# Designing a minibinder for a thioredoxin family protein

The target is a thioredoxin family protein from Candidatus Melainabacteria bacterium.

Target sequence: MQSIDPVEFEQIVTKTKNSKLIILDIYHDRCESCKQIEPVMEELKNDLSGNPNISFLKYDLSNPLTIYKSRKIAKELDLENLYKAQRYSGVVLFIDNNSKQVIDTLIAEYDITRYRKVIEERFKNLNS

Starting binder: NRRRYIAAIAAKAYRAAQRGDREELERLLDEILDYLYYYDDDDDDDIEILFYLLFIIYYFLEHR

The two are predicted to dock like this:
């Protein structure tokens, strides 16, 4: 019961390793903010699906199995210490994949234009 | 010995739960997750016990 789909695991790890900006959604299924962020994340993923330099991760705190699966991915991506520090859902982190540092945070933010502005500003800096 | 390791973690978790030490429970959760990263491919009943312990600690923490 503890296995991750190996195809999905490899796809997530490979895409994220090749990206410059990681957008990390810290999620819990009993979190109202998370439910409102979910359609925003789906729209952003669709909009940016053609950009190999931007990747999306979810740290799913909903239960021990989702935590375990999220932590395995994080370990492969050198993000495990960052994940260990996270206490709250309803938060989206913007991470420089080279430094593994959080470079911006949006908390309980439901306006997709705020997300687009952060992505534009931070991604431009990482490409320079 | 894996069985001794599991017994030690279970004892620590029990004591932390008795005194309401949420920080120690969170540390133990992280410790189990780190261990499972390296050993979860083992076909071993003791690994299943570690998942069970992970569930117990998690649900204790959820009921703050």

All structures and effects on binding described here come from computer prediction, not from experiments.

## Helix 2 and the target's charged side chains

The first mutant, E26Y + D42E, has much higher predicted affinity than the starting binder and becomes the template. On binder helix 2, E26 forms a salt bridge with target R87. Y26 instead lies against that arginine, and binder E23 takes over the bridge. Aromatic rings suit arginine's flat, charged end, so having both interactions may explain the gain. Loop position 42 makes no lasting contact, though its contribution is not tested separately.

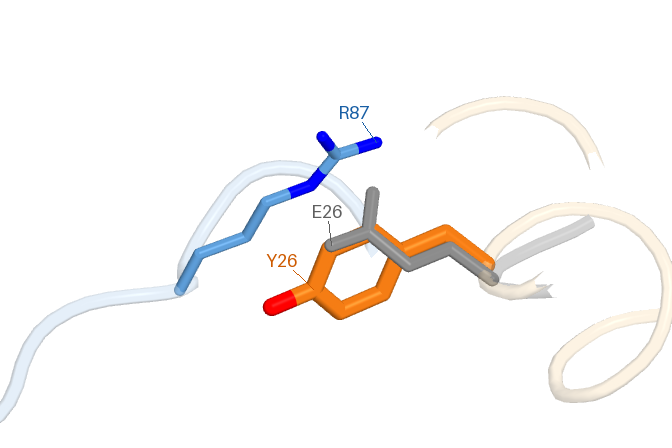
E26Y beside target R87, with the old side chain gray, the new one orange and target residues blue. Here and below, any dashes link polar atoms that lie close in one sampled model; the discussion ignores those that don't recur across predictions.

With L29F + Y37I, predicted affinity is essentially unchanged, so the template stays. F29 reaches target P64 and I67, which L29 does not. I37 rests on target Y68, R71 and K72, giving up the tyrosine's contact with K75 and hydrogen bond to E76. Gains and losses may cancel.

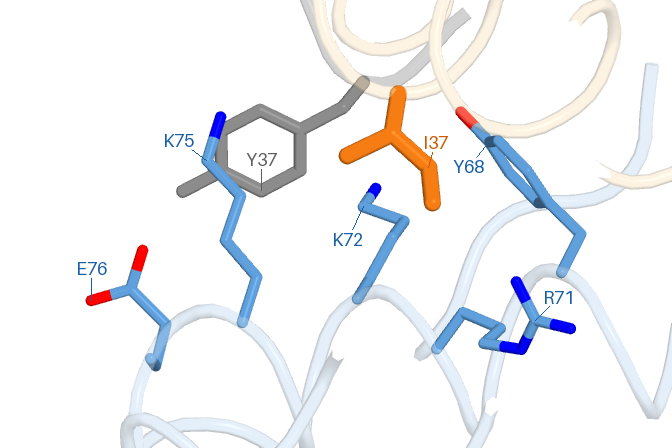
Y37I with target Y68, R71, K72, K75 and E76.

Y26R + Y35V gives much lower predicted affinity. R26 still touches target R87 but brings two positive charges together. Position 35 stays off the interface, making repulsion the likelier cause.

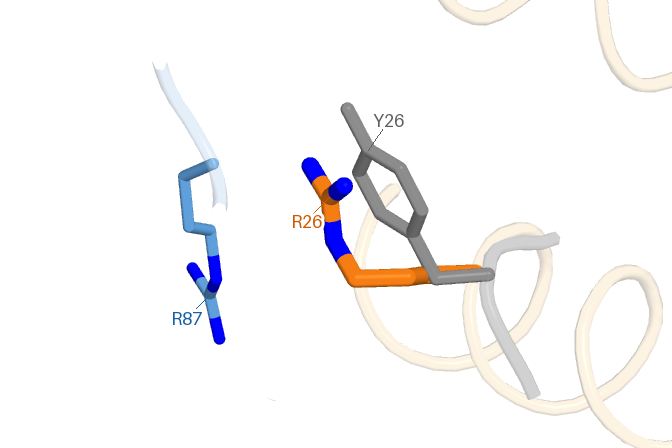
Y26R beside target R87.

## Helix 3 and the surface around target P64

Predicted affinity is also much lower for Y26F + F51M + F55N + E62Q. F26 preserves the contact with target R87, but helix 3 gives up a good deal. M51 meets only target M1, where F51 covers Q2, L65 and Y68, and N55 keeps target P64 but loses L65. Neutral Q62 forfeits a hydrogen bond to target H28 and a salt bridge with R30. Any of these losses could contribute.

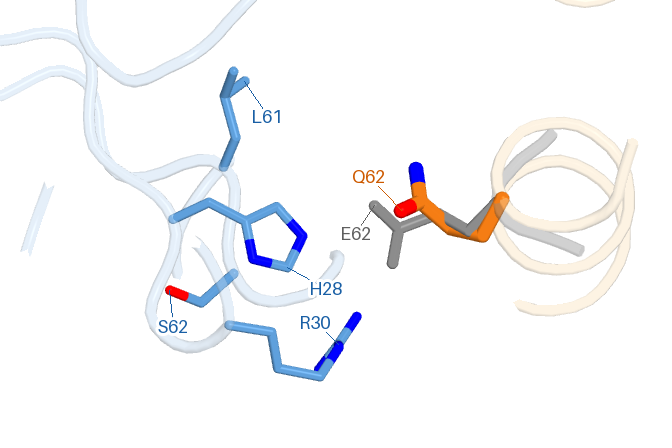
E62Q with target H28, R30, L61 and S62.

The mutant D40E + Y58D has lower predicted affinity. E40, in the binder's loop, retains the hydrogen bond to target Y68 and the salt bridge with K72. The larger change is at Y58, which hydrogen-bonds to the backbone of target L61 and lies across L61, N63, P64 and I67. The short aspartate reaches only P64, probably leaving this surface poorly covered.

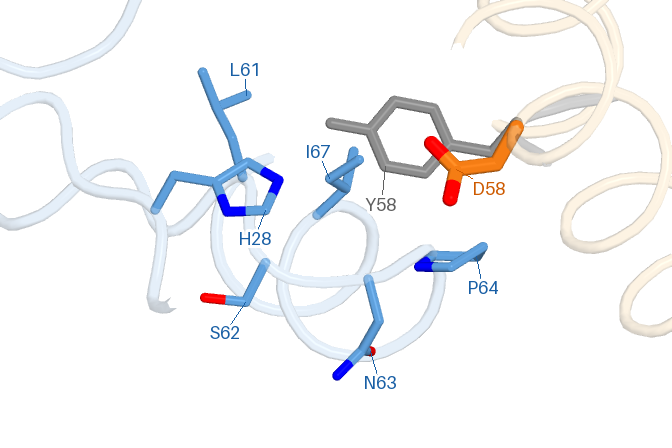
Y58D with target H28, L61, S62, N63, P64 and I67.

## Both helices along target P64 to K75

For L29F + Y37I + Y38E + L54A, predicted affinity is higher, and all four replacements join the template. F29 again meets target P64 and I67, and I37 meets Y68, R71 and K72. That pair alone made no appreciable difference, which points to Y38E, L54A or their interplay with it. A54 still touches target P64 and may leave more room for F29. E38 replaces a tyrosine that only grazes target K75 and makes no lasting contact itself, so the contacts leave the gain partly unexplained.

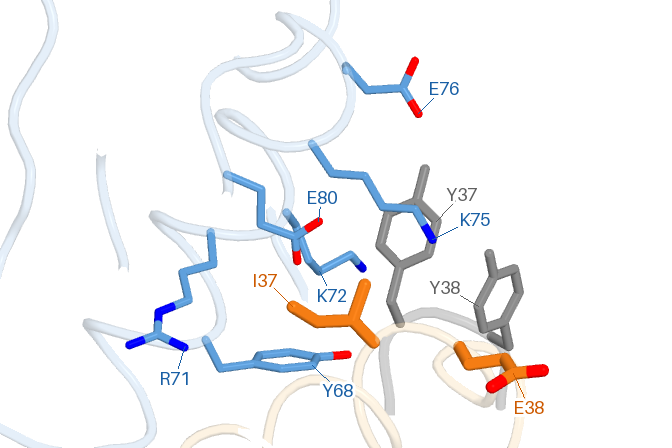
Y37I + Y38E with target Y68, R71, K72, K75, E76 and E80.

F29Y + E48L + F55M + E62Q leaves predicted affinity much lower. The model cannot place this binder reliably, so its new contacts are unknown. In the template, F29 and F55 both meet target P64, E62 holds target H28 and R30, and E48 only skims target M1. Altering both rings while removing a salt bridge may be too disruptive.

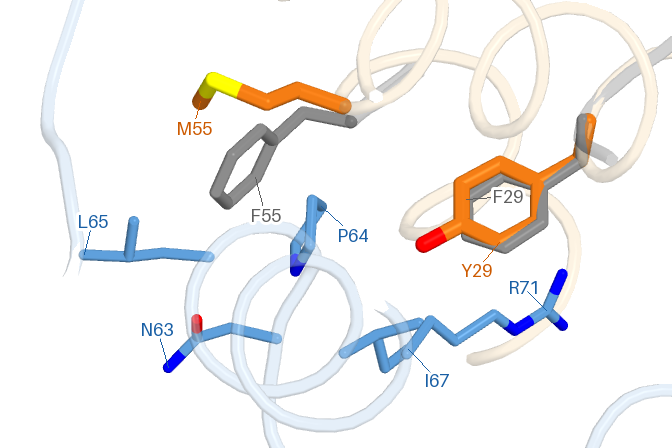
F29Y + F55M with target N63, P64, L65, I67 and R71.

Much lower predicted affinity also follows D30K + I37K + A54G + F55S, again without a trustworthy bound arrangement. Binder D30 normally pairs with target R71, and I37 sits by target R71 and K72, so both lysines would face positive charge. G54 and S55 would strip nonpolar surface from target P64, and glycine tends to destabilize helices.

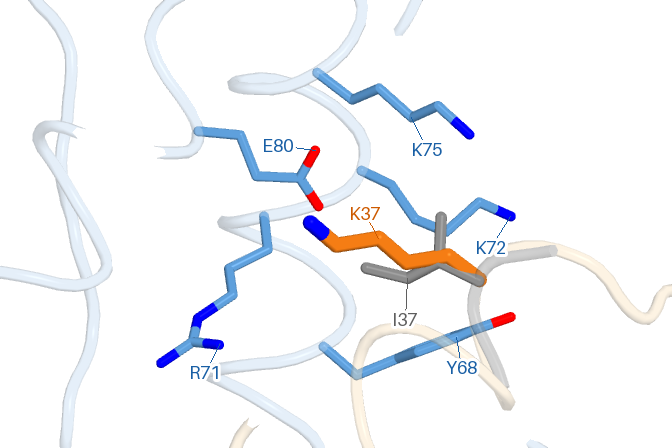
I37K, laid onto the template's pose, with target Y68, R71, K72, K75 and E80.

## From target R87 across to M1

Predicted affinity is lower with Y26S + I37M. M37 touches the same target residues as isoleucine: Y68, R71 and K72. Little S26, however, hardly reaches target R87, and binder E23 loses its bridge to that arginine. The weakened hold on R87 is the more evident explanation.

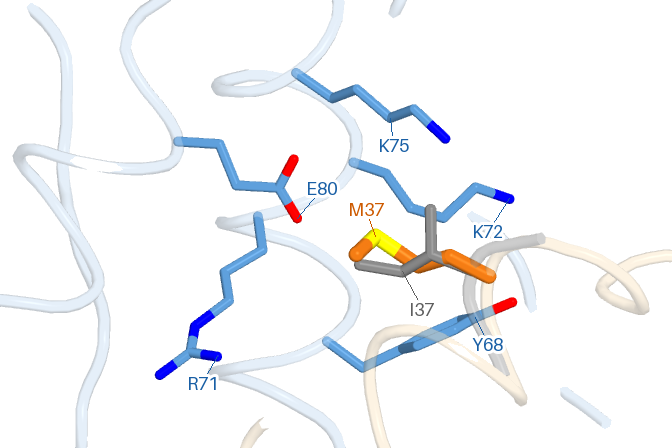
I37M with target Y68, R71, K72, K75 and E80.

I37S + D43E + F51I + F55D likewise yields lower predicted affinity. S37 only brushes target Y68 and K75, I51 loses target M1, L65 and Y68, and D55 scarcely meets target P64. E43 gives up a marginal contact with target M1. With three large nonpolar side chains shortened together, less buried surface is a plausible cause.

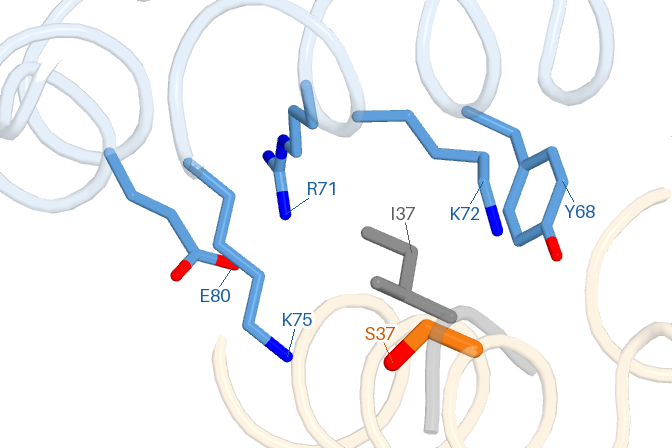
I37S with target Y68, R71, K72, K75 and E80.

The pair Y26K + E48S comes out lower in predicted affinity. K26 puts a positive charge near target R87 and loses the ring's close contact, while position 48 remains marginal at target M1. As with R26, the result suggests that like charge is unwelcome here.

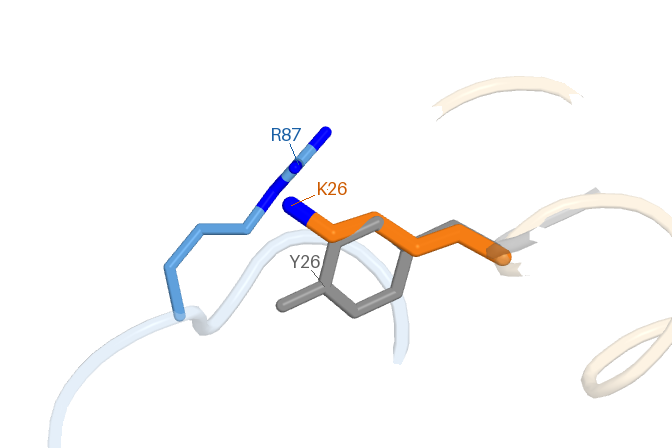
Y26K beside target R87.

## The nonpolar patch from target P64 to Y68

With F29I + F55W, predicted affinity is lower. W55 touches target N63 and P64 just as phenylalanine does, whereas I29 no longer reaches target P64 or I67. The missing ring at 29 may be responsible, although tryptophan's bulk could also matter.

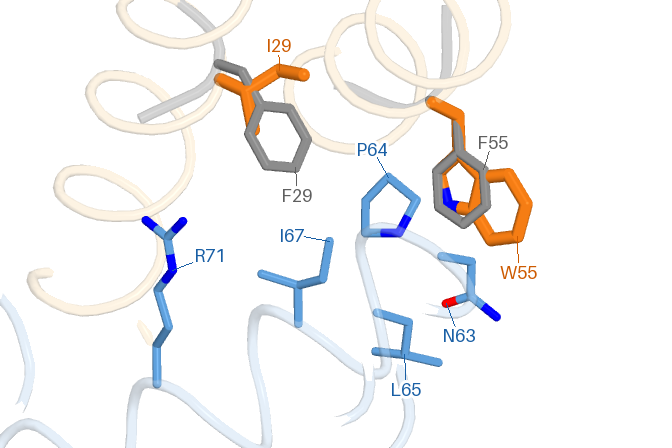
F29I + F55W with target N63, P64, L65, I67 and R71.

E23R + F29T + E48P + F51L has much lower predicted affinity. R23 cannot form the salt bridge with target R87, and binder Y26 loses that arginine too. T29 leaves the interface, and L51 merely grazes target P64 instead of covering M1, L65 and Y68. P48 remains peripheral, but proline may distort helix 3. The damage is too widespread to assign to one replacement.

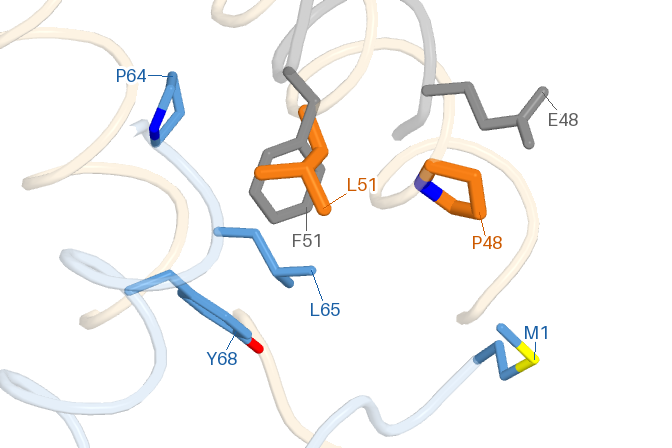
E48P + F51L with target M1, P64, L65 and Y68.

For E23W + F51R + F55I + Y58V, predicted affinity is much lower, and the binder's placement is too uncertain to read contacts from. The replacements remove the acid that pairs with target R87 and all three helix 3 rings lining target N63 to Y68. R51 would also bring charge to a largely nonpolar surface.

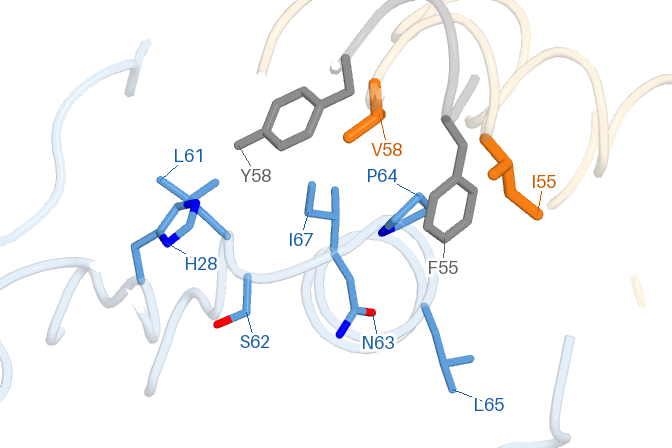
F55I + Y58V with target H28, L61, S62, N63, P64, L65 and I67.

L33Y + F55M results in lower predicted affinity. Y33 gains a hydrogen bond to the backbone of target P64, keeps I67 and trades R71 for Y68. Meanwhile binder F29 loses target P64, binder F51 loses target Y68, and M55 holds target P64 without N63. The bulkier tyrosine may displace its neighbors, so a new hydrogen bond need not bring a net gain.

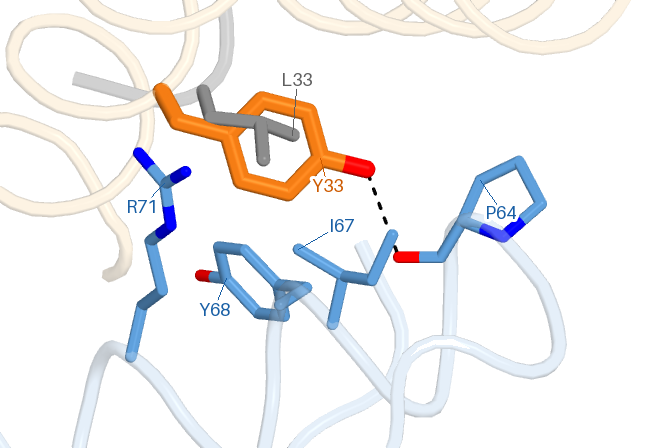
L33Y with target P64, I67, Y68 and R71.

Predicted affinity is much lower for F29D + F51Q. D29 loses target P64 and I67. Q51 hydrogen-bonds to the backbone of target M1 but abandons L65 and Y68, and binder L33 slips off target I67 and R71. Polar side chains appear to be poor substitutes for these two rings.

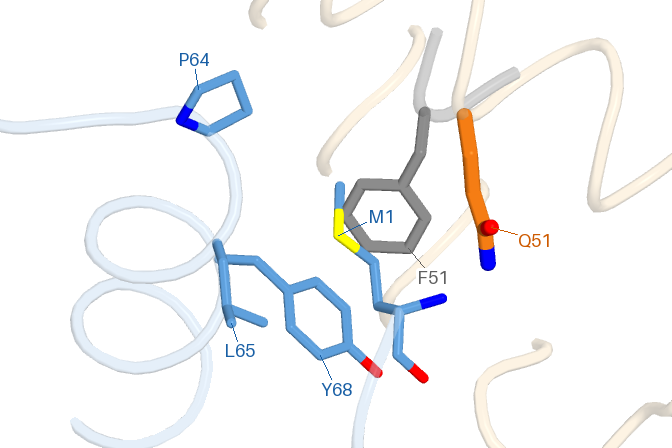
F51Q with target M1, P64, L65 and Y68.

## What the target asks of a binder

The best design carries E26Y + L29F + Y37I + Y38E + D42E + L54A. Its predicted affinity is much higher than the starting binder's, and its interface is modelled with confidence.

Final binder: NRRRYIAAIAAKAYRAAQRGDREELYRLFDEILDYLIEYDDEDDDDIEILFYLAFIIYYFLEHR

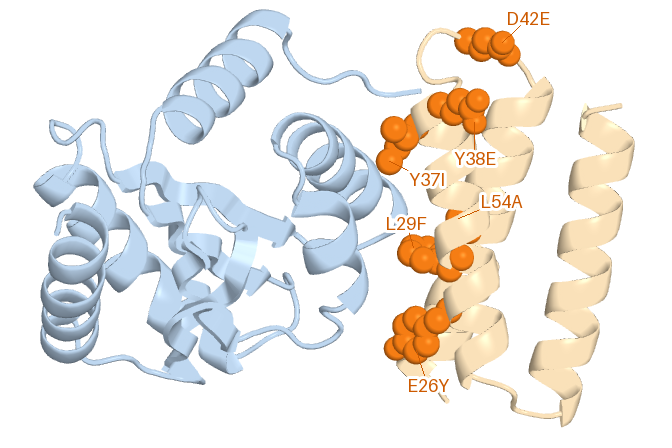
The final complex, with the target pale blue, the binder pale orange and side chains that differ from the start as orange spheres.

The predictions favor aromatic and nonpolar cover over target P64, L65, I67 and Y68. Binder F29, F51, F55 and Y58 supply the rings, with Y58 also bonding to the backbone of target L61. Aliphatic L33, L36 and I37 extend the cover, and a small alanine suffices at 54.

Around this patch, the predictions favor acids facing the target's basic residues: binder E23 with R87, D30 with R71, D34 with K84, D40 with K72, and E62 with R30. Target R87 also appears to suit a ring, supplied by binder Y26.

The changes to avoid are positive charge facing those basic residues, smaller or polar substitutes for the central rings, and possibly extra bulk at binder position 33. Because every mutant combines replacements, these preferences remain inferences from recurring patterns.